# Designing a nanobody against a Citrobacter Hpt domain

This site on an Hpt domain-containing protein from Citrobacter poses a mixed chemical problem. Its largely helical surface puts arginines and glutamates beside methionines and aromatic rings, so a binder has to accommodate both charges while covering greasy patches. All structures and binding effects here are computed predictions, not measurements.

Target: MPASANNLQHTLPVLDEIDAARAAYEYEKIKRLAHQLKSSCASMGMRSASRMCAALEQQPLADFSLREEVQLSLTEVEMWLAKENLSRLAEAEHQK

Starting nanobody: QVQLQESGGGLVQAGGSLRLSCAASGNTSSIYDMGWYRQAPGKEREFVASIIRGYLTLYADSVKGRFTISRDNAKNTVYLQMNSLKPEDTAVYYCAVMRGFPGGGVGEPDYWGQGTQVTVSS

Modelled complex:
């Protein structure tokens, strides 16, 4: 469920490459990088980010921030984990 | 706790058009993505189109250029305008949504409609 450190290390550089390719109008490179990132996002369980990668394959110059979506997805995972940890702690206190 | 109601299906000749609607009700405040899937007899359910985060559209290659997904910003209602219909588009069309929490922003759709039949005759 949480993204692994190895997956994050591969995902962030690809975002930088996509930004550079967009600035250089390298359309086929944007599509290839988006395709690669789509798989990485899916493997990390970040399905909205993965769907946005697929959209970028169709529309390489679409005006949206994939970086913001990835950051939001990581924040949502952290919030969910914190909620689960609090539930486990409350359950443990009850069982004492 | 989210209910989805599809409408607009029916029988149409090839080359014709239909417009599907899906209204979401219940606990709709955390819906992130809305979209359409379809299932033809003997086949697995397949993706058709979605609106991601309320604004970014995505289409399956088989419908791109013929179908248009849209959303009523004032309501939790999504539409699928289907033009230039082909017999291969015959299927039950399902509305689907993903929520933000818990798990809704990541993973498979959380809620499915009951489906509406679209039949395209040659």
């Amino acid at each position: 469920m949480p993204a692994s450190a190895n997956n994050l290390q591969h995902t962030l550089p690809v975002l930088d490459e996509i930004d550079a390719a967009r600035a250089a109008y390298e359309y086929e490179k944007i599509k290839r990088l988006a395709h690669q990132l789509k798989s990485s996002c899916a493997s990390m369980g970040m399905r909205s980010a993965s769907r946005m990668c697929a959209a970028l394959e169709q529309q390489p110059l679409a005006d949206f921030s994939l970086r913001e979506e990835v950051q939001l997805s990581l924040t949502e995972v952290e919030m969910w984990l914190a909620k689960e940890n609090l539930s486990r702690l409350a359950e443990a206190e009850h069982q004492k | 706790q989210v209910q989805l109601q599809e409408s607009g299906g029916g029988l149409v000749q090839a080359g014709g058009s239909l417009r599907l609607s899906c209204a979401a009700s219940g606990n709709t405040s955390s819906i992130y993505d809305m979209g359409w899937y379809r299932q033809a007899p003997g086949k697995e359910r397949e993706f058709v189109a979605s609106i991601i985060r309320g604004y970014l559209t995505l289409y399956a290659d088989s419908v791109k250029g013929r179908f248009t997904i849209s959303r009523d910003n004032a309501k939790n209602t999504v539409y699928l305008q289907m033009n230039s219909l082909k017999p291969e588009d015959t299927a039950v069309y399902y509305c689907a949504v993903m929520r933000g929490f818990p798990g809704g922003g990541v993973g498979e759709p959380d809620y499915w409609g009951q489906g509406t039949q679209v039949t395209v005759s040659s």

Numbering is sequential along each chain, with no antibody scheme. Mutations are always in the nanobody, and each step is compared with the working design, the best so far.

## Step 1

Y32->F in CDR1 and M98->D in CDR3 give a large predicted gain and become the working design. Y32 hydrogen-bonded to target E76; without the hydroxyl, F32 packs against target S48, R51 and M52. M98 lay against target R51, whereas D98 forms a salt bridge with target R47. Both changes look chemically sensible, but their contributions cannot be separated.

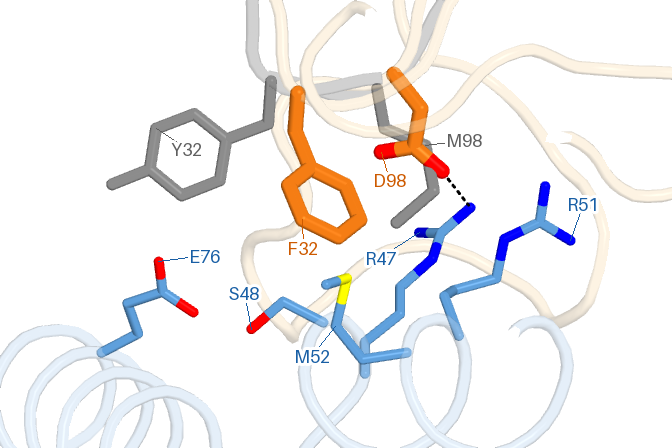
Y32->F and M98->D near target R47, R51, M52 and E76, with old side chains gray, new ones orange and target residues blue. Only one of the repeated predictions is pictured each time, with dashes for its possible hydrogen bonds; a bond that most other predictions lack is treated as absent in the text.

## Step 2

With R99->V and G105->F in CDR3, the nanobody is less likely to bind, by the model. Position 99 has no steady contact before or after, and 105 only grazes target R47 either way. The contacts leave this unexplained, and the pair is dropped.

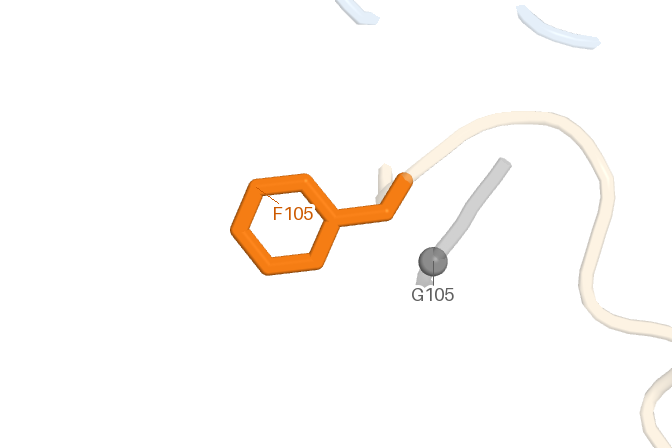
G105->F, with the old binder overlaid and no target residue close enough to draw.

## Step 3

Y59->T in CDR2, with G100->K and G104->H in CDR3, brings a large predicted loss. T59 keeps the backbone hydrogen bond to target Q58, and K100 finds no steady partner. H104 reaches target E69, L72 and E76, but the pose shifts and binder F32 leaves target R51 and M52. The new contacts may come at the expense of better ones.

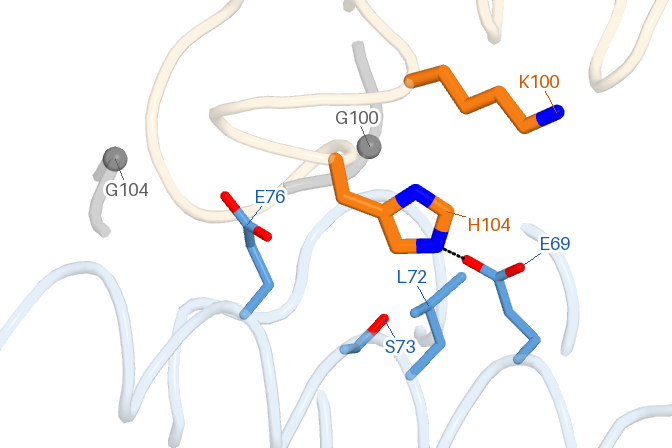
G104->H and G100->K near target E69, L72 and E76, with the old binder overlaid.

## Step 4

D33->E, P102->G and G105->F make a predicted gain, and all are kept. The longer E33 preserves the salt bridge to target R51. G102 gives up proline's packing on target V77 and W80, while F105 still only brushes target R47. Better reach or a freer loop might help, though no new contact explains the gain.

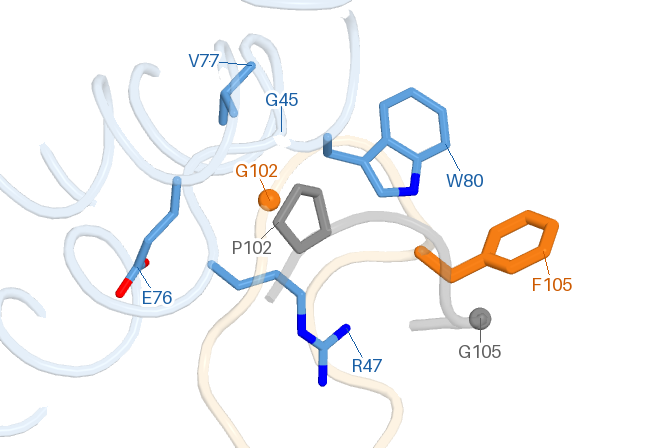
P102->G and G105->F near target R47, V77 and W80.

## Step 5

Y55->F, G100->I and G102->D leave predicted binding about level, so the working design stands. Position 55 remains marginal, I100 packs against target E76, and D102 has no steady contact. Binder F101 also meets target T75, without net benefit.

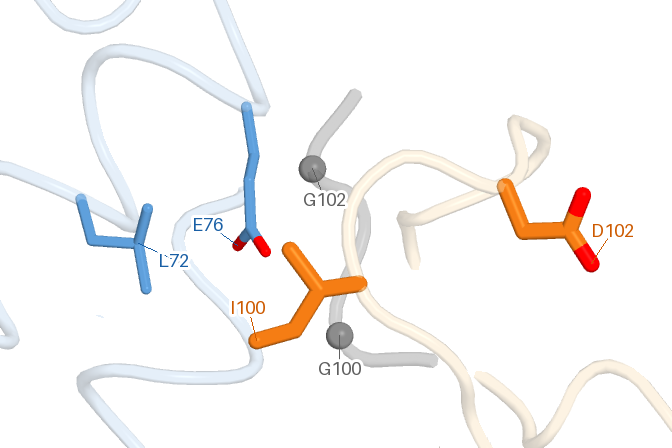
G100->I and G102->D near target L72 and E76, with the old binder overlaid.

## Step 6

E33->D with V106->Y is far less likely to bind, by the model. D33 still pairs with target R51, but Y106 loses valine's packing against target A42 and R47. The ring may be too bulky there, although the shorter acid could also contribute.

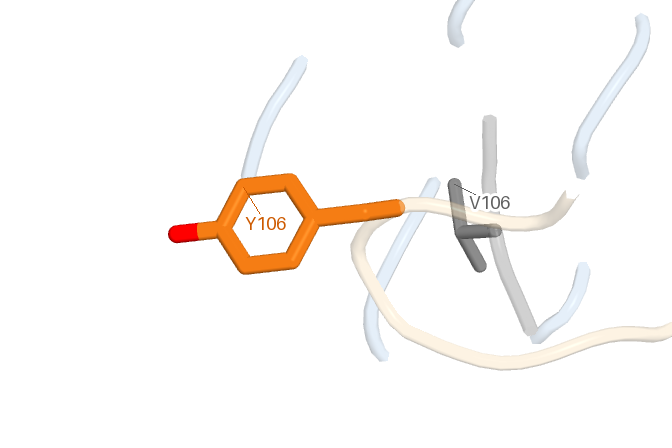
V106->Y, with the old binder overlaid and no target residue within drawing range.

## Step 7

R99->V and G100->S yield a predicted gain and join the working design. Unlike the unengaged arginine, V99 hydrogen-bonds through its backbone to target R47. S100, like glycine, hardly touches the target, but binder F101 gains packing on target T75 and a backbone hydrogen bond to E76. The loop seems better seated. R99->V was also in step 2's loss, so its value probably depends on context.

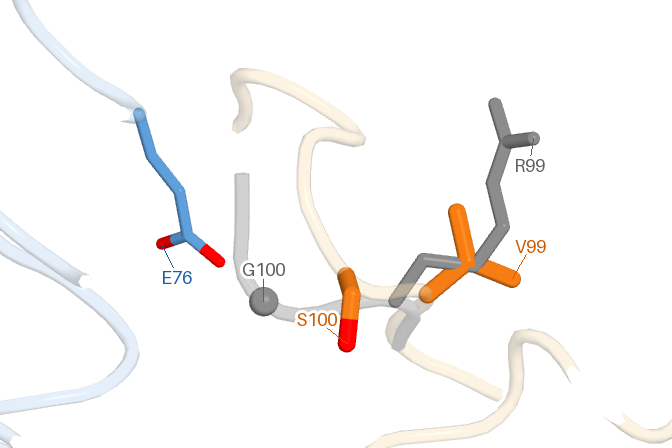
G100->S and R99->V near target E76, with the old binder overlaid.

## Step 8

A predicted loss follows V99->N and P109->D, which are discarded. Neither new residue holds a steady contact: the bond from 99 to target R47 goes, as do binder F101's new contacts. Valine and proline both restrict the backbone, so replacing them may loosen CDR3.

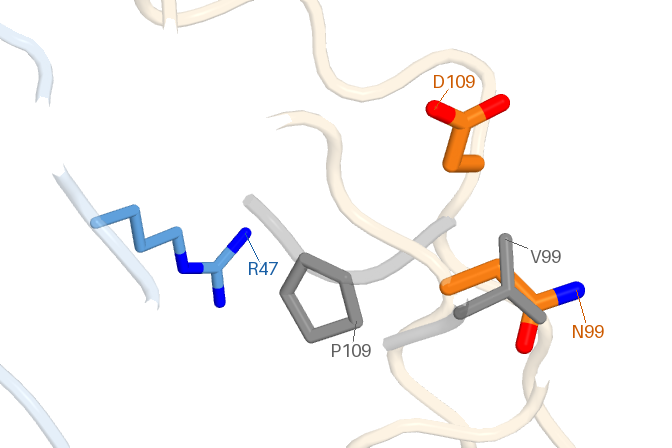
V99->N and P109->D near target R47.

## Step 9

L56->M in CDR2, with G102->T and G103->I, produces a large predicted loss. M56 retains leucine's contacts with target M52 and F64 but misses A55. T102 skims target G45, and I103 packs on target E76 and W80, while binder F101 loses its T75 packing and E76 bond. The branched residues may rearrange the loop.

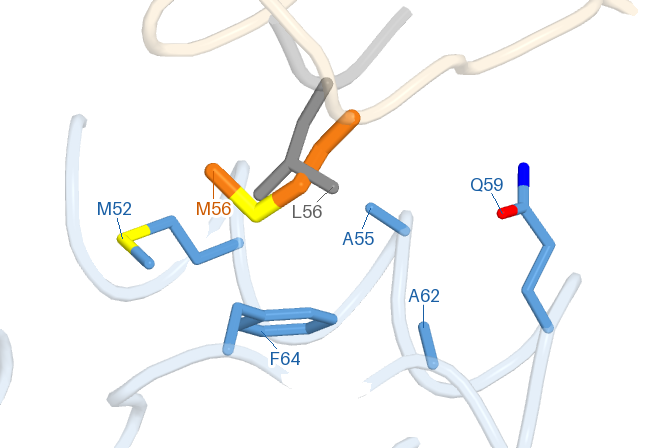
L56->M near target M52, A55 and F64.

## Step 10

After D98->M, G104->R and F105->G, the model rates binding much less likely. M98 packs against target R47 and R51 but cannot make a salt bridge. R104 finds no steady partner, and G105 adds a backbone hydrogen bond to target R47. Removing an acid and adding a base near that arginine is a plausible cause.

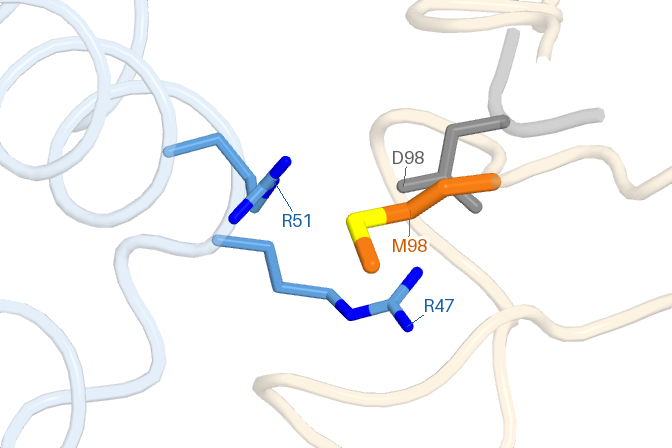
D98->M near target R47 and R51.

## Step 11

F32->S and V106->E amount to a large predicted loss. S32 hydrogen-bonds to target S48 but gives up the ring's packing over R51 and M52. E106 loses valine's contacts and forms no salt bridge with target R47. Both positions appear to need nonpolar surface, and an acid apparently helps only when well placed.

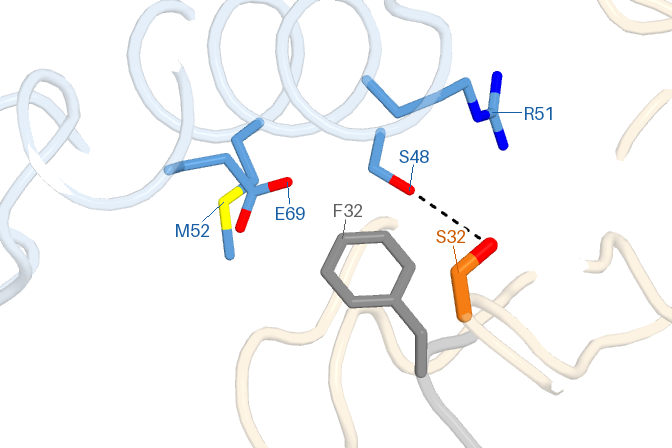
F32->S near target S48, R51 and M52.

## Step 12

Y55->K and L58->V in CDR2 make binding far less likely, by the model. Previously Y55 grazed target D63 and F64, and L58 packed against target A54 and Q58. Valine's shorter reach might matter, but the mutant has no reliable pose from which to read contacts.

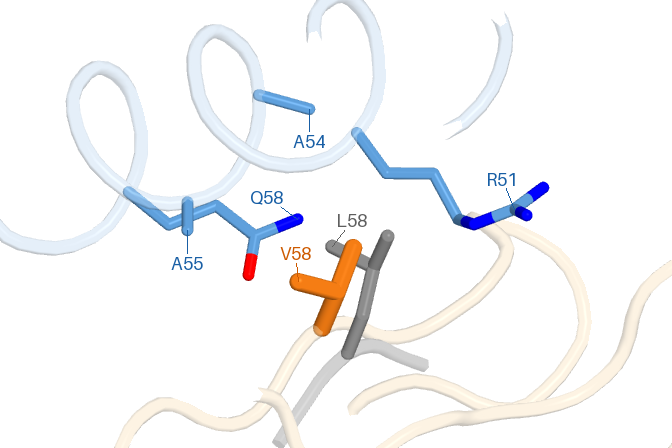
L58->V near target A54, A55 and Q58.

## Step 13

I52->F, D98->Q and E108->W register a large predicted loss, and the pose moves. F52 keeps isoleucine's contact with target R51 and adds M52. Neutral Q98 hydrogen-bonds to target R47 and S48 in place of the salt bridge, and W108 loses the backbone bond to R47. Extra packing seems not to repay a weakened hold on that arginine.

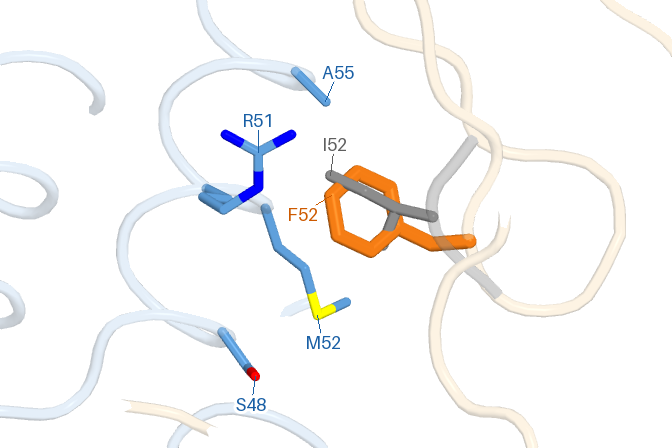
I52->F near target R51 and M52.

## Step 14

For E33->D, I52->L and D98->F, the result is a large predicted loss. D33 keeps the target R51 salt bridge, and L52 adds contact with target M52 as binder F32 loses it. F98 abandons target R47 for R51, making the missing charge pair a likely contributor.

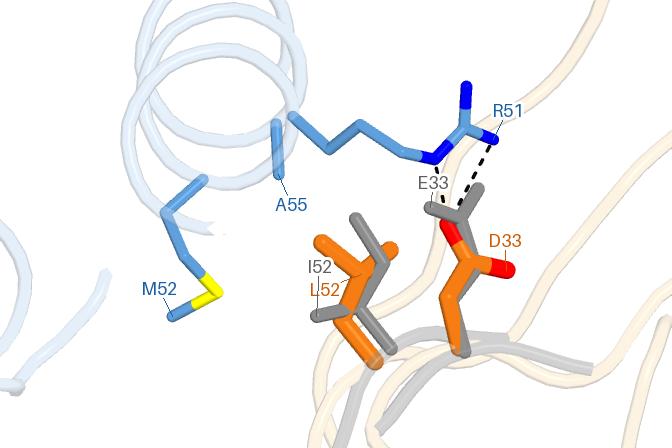
I52->L and E33->D near target R51, M52 and A55.

## Step 15

The variant carrying F32->L, G104->Y and F105->L is much less likely to bind, by the model. L32 loses the ring's packing and barely reaches target E76, suggesting that hydrophobicity alone is insufficient. Y104 settles against target G45 and W80, but L105 has no steady contact and binder V106 leaves target R47.

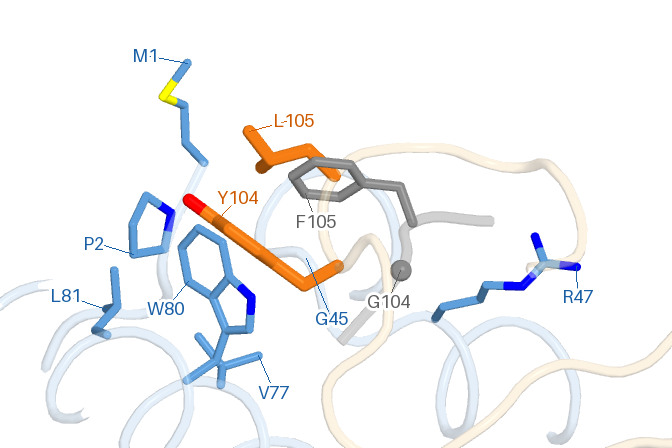
G104->Y and F105->L near target G45, R47 and W80.

## Step 16

F101->Y and G102->F incur a predicted loss. F101 lay against target T75, E76 and M79; Y101 instead packs on target S48 and E76, with a backbone-to-backbone hydrogen bond to S48. F102 covers target E76, V77 and W80, while binder V106 slips off target R47. The added bulk may displace the loop.

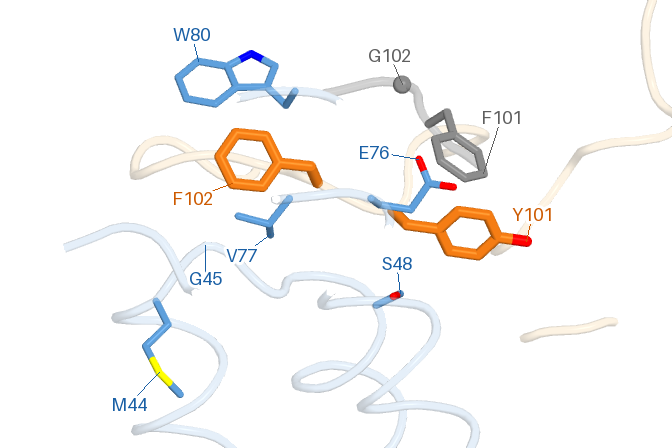
F101->Y and G102->F near target S48, E76 and W80, with the old binder overlaid.

## Step 17

S50->V in CDR2 and D98->F give a large predicted loss. V50 loses serine's faint contact with target R51, and F98 again trades the target R47 salt bridge for packing on R51. The pose shifts too, consistent with D98 acting as an anchor.

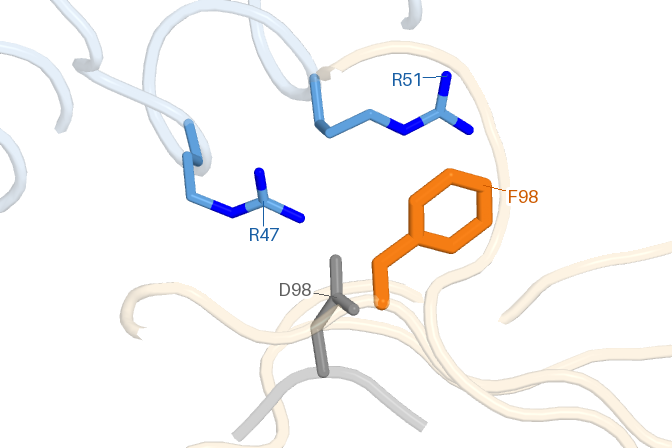
D98->F near target R47 and R51.

## What this target wants from a binder

The best design comes from step 7 and carries Y32->F, D33->E, M98->D, R99->V, G100->S, P102->G and G105->F. By the model, it is far more likely to bind than the start, with a confidently predicted interface.

Final nanobody: QVQLQESGGGLVQAGGSLRLSCAASGNTSSIFEMGWYRQAPGKEREFVASIIRGYLTLYADSVKGRFTISRDNAKNTVYLQMNSLKPEDTAVYYCAVDVSFGGGFVGEPDYWGQGTQVTVSS

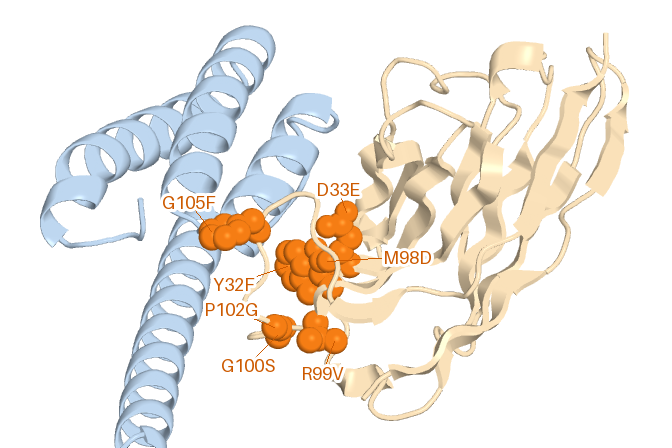
The final complex, with the target pale blue, the nanobody pale orange and changed side chains as orange spheres.

The predictions favor acids facing the target's arginines: binder D98 and D110 at R47, and E33 at R51. The backbones of binder V99 and E108 also hold target R47, while binder R53 supplies the opposite charge to target E69.

Around these pairs, they favor well-fitted nonpolar side chains: phenylalanine at 32 over target R51 and M52, leucines at 56 and 58 along the same helix, phenylalanine at 101 against target T75 and M79, and a compact valine at 106 beside target A42. The backbones of binder T57 and Y59 secure target Q59 and Q58.

The modelled results argue against removing the acid at 98, replacing F32 or V106, or putting a large side chain at glycine 104. They also give no reason to chase target W80 with bulkier residues. Since every step combines mutations, these preferences remain inferences, with D98 the most consistently supported.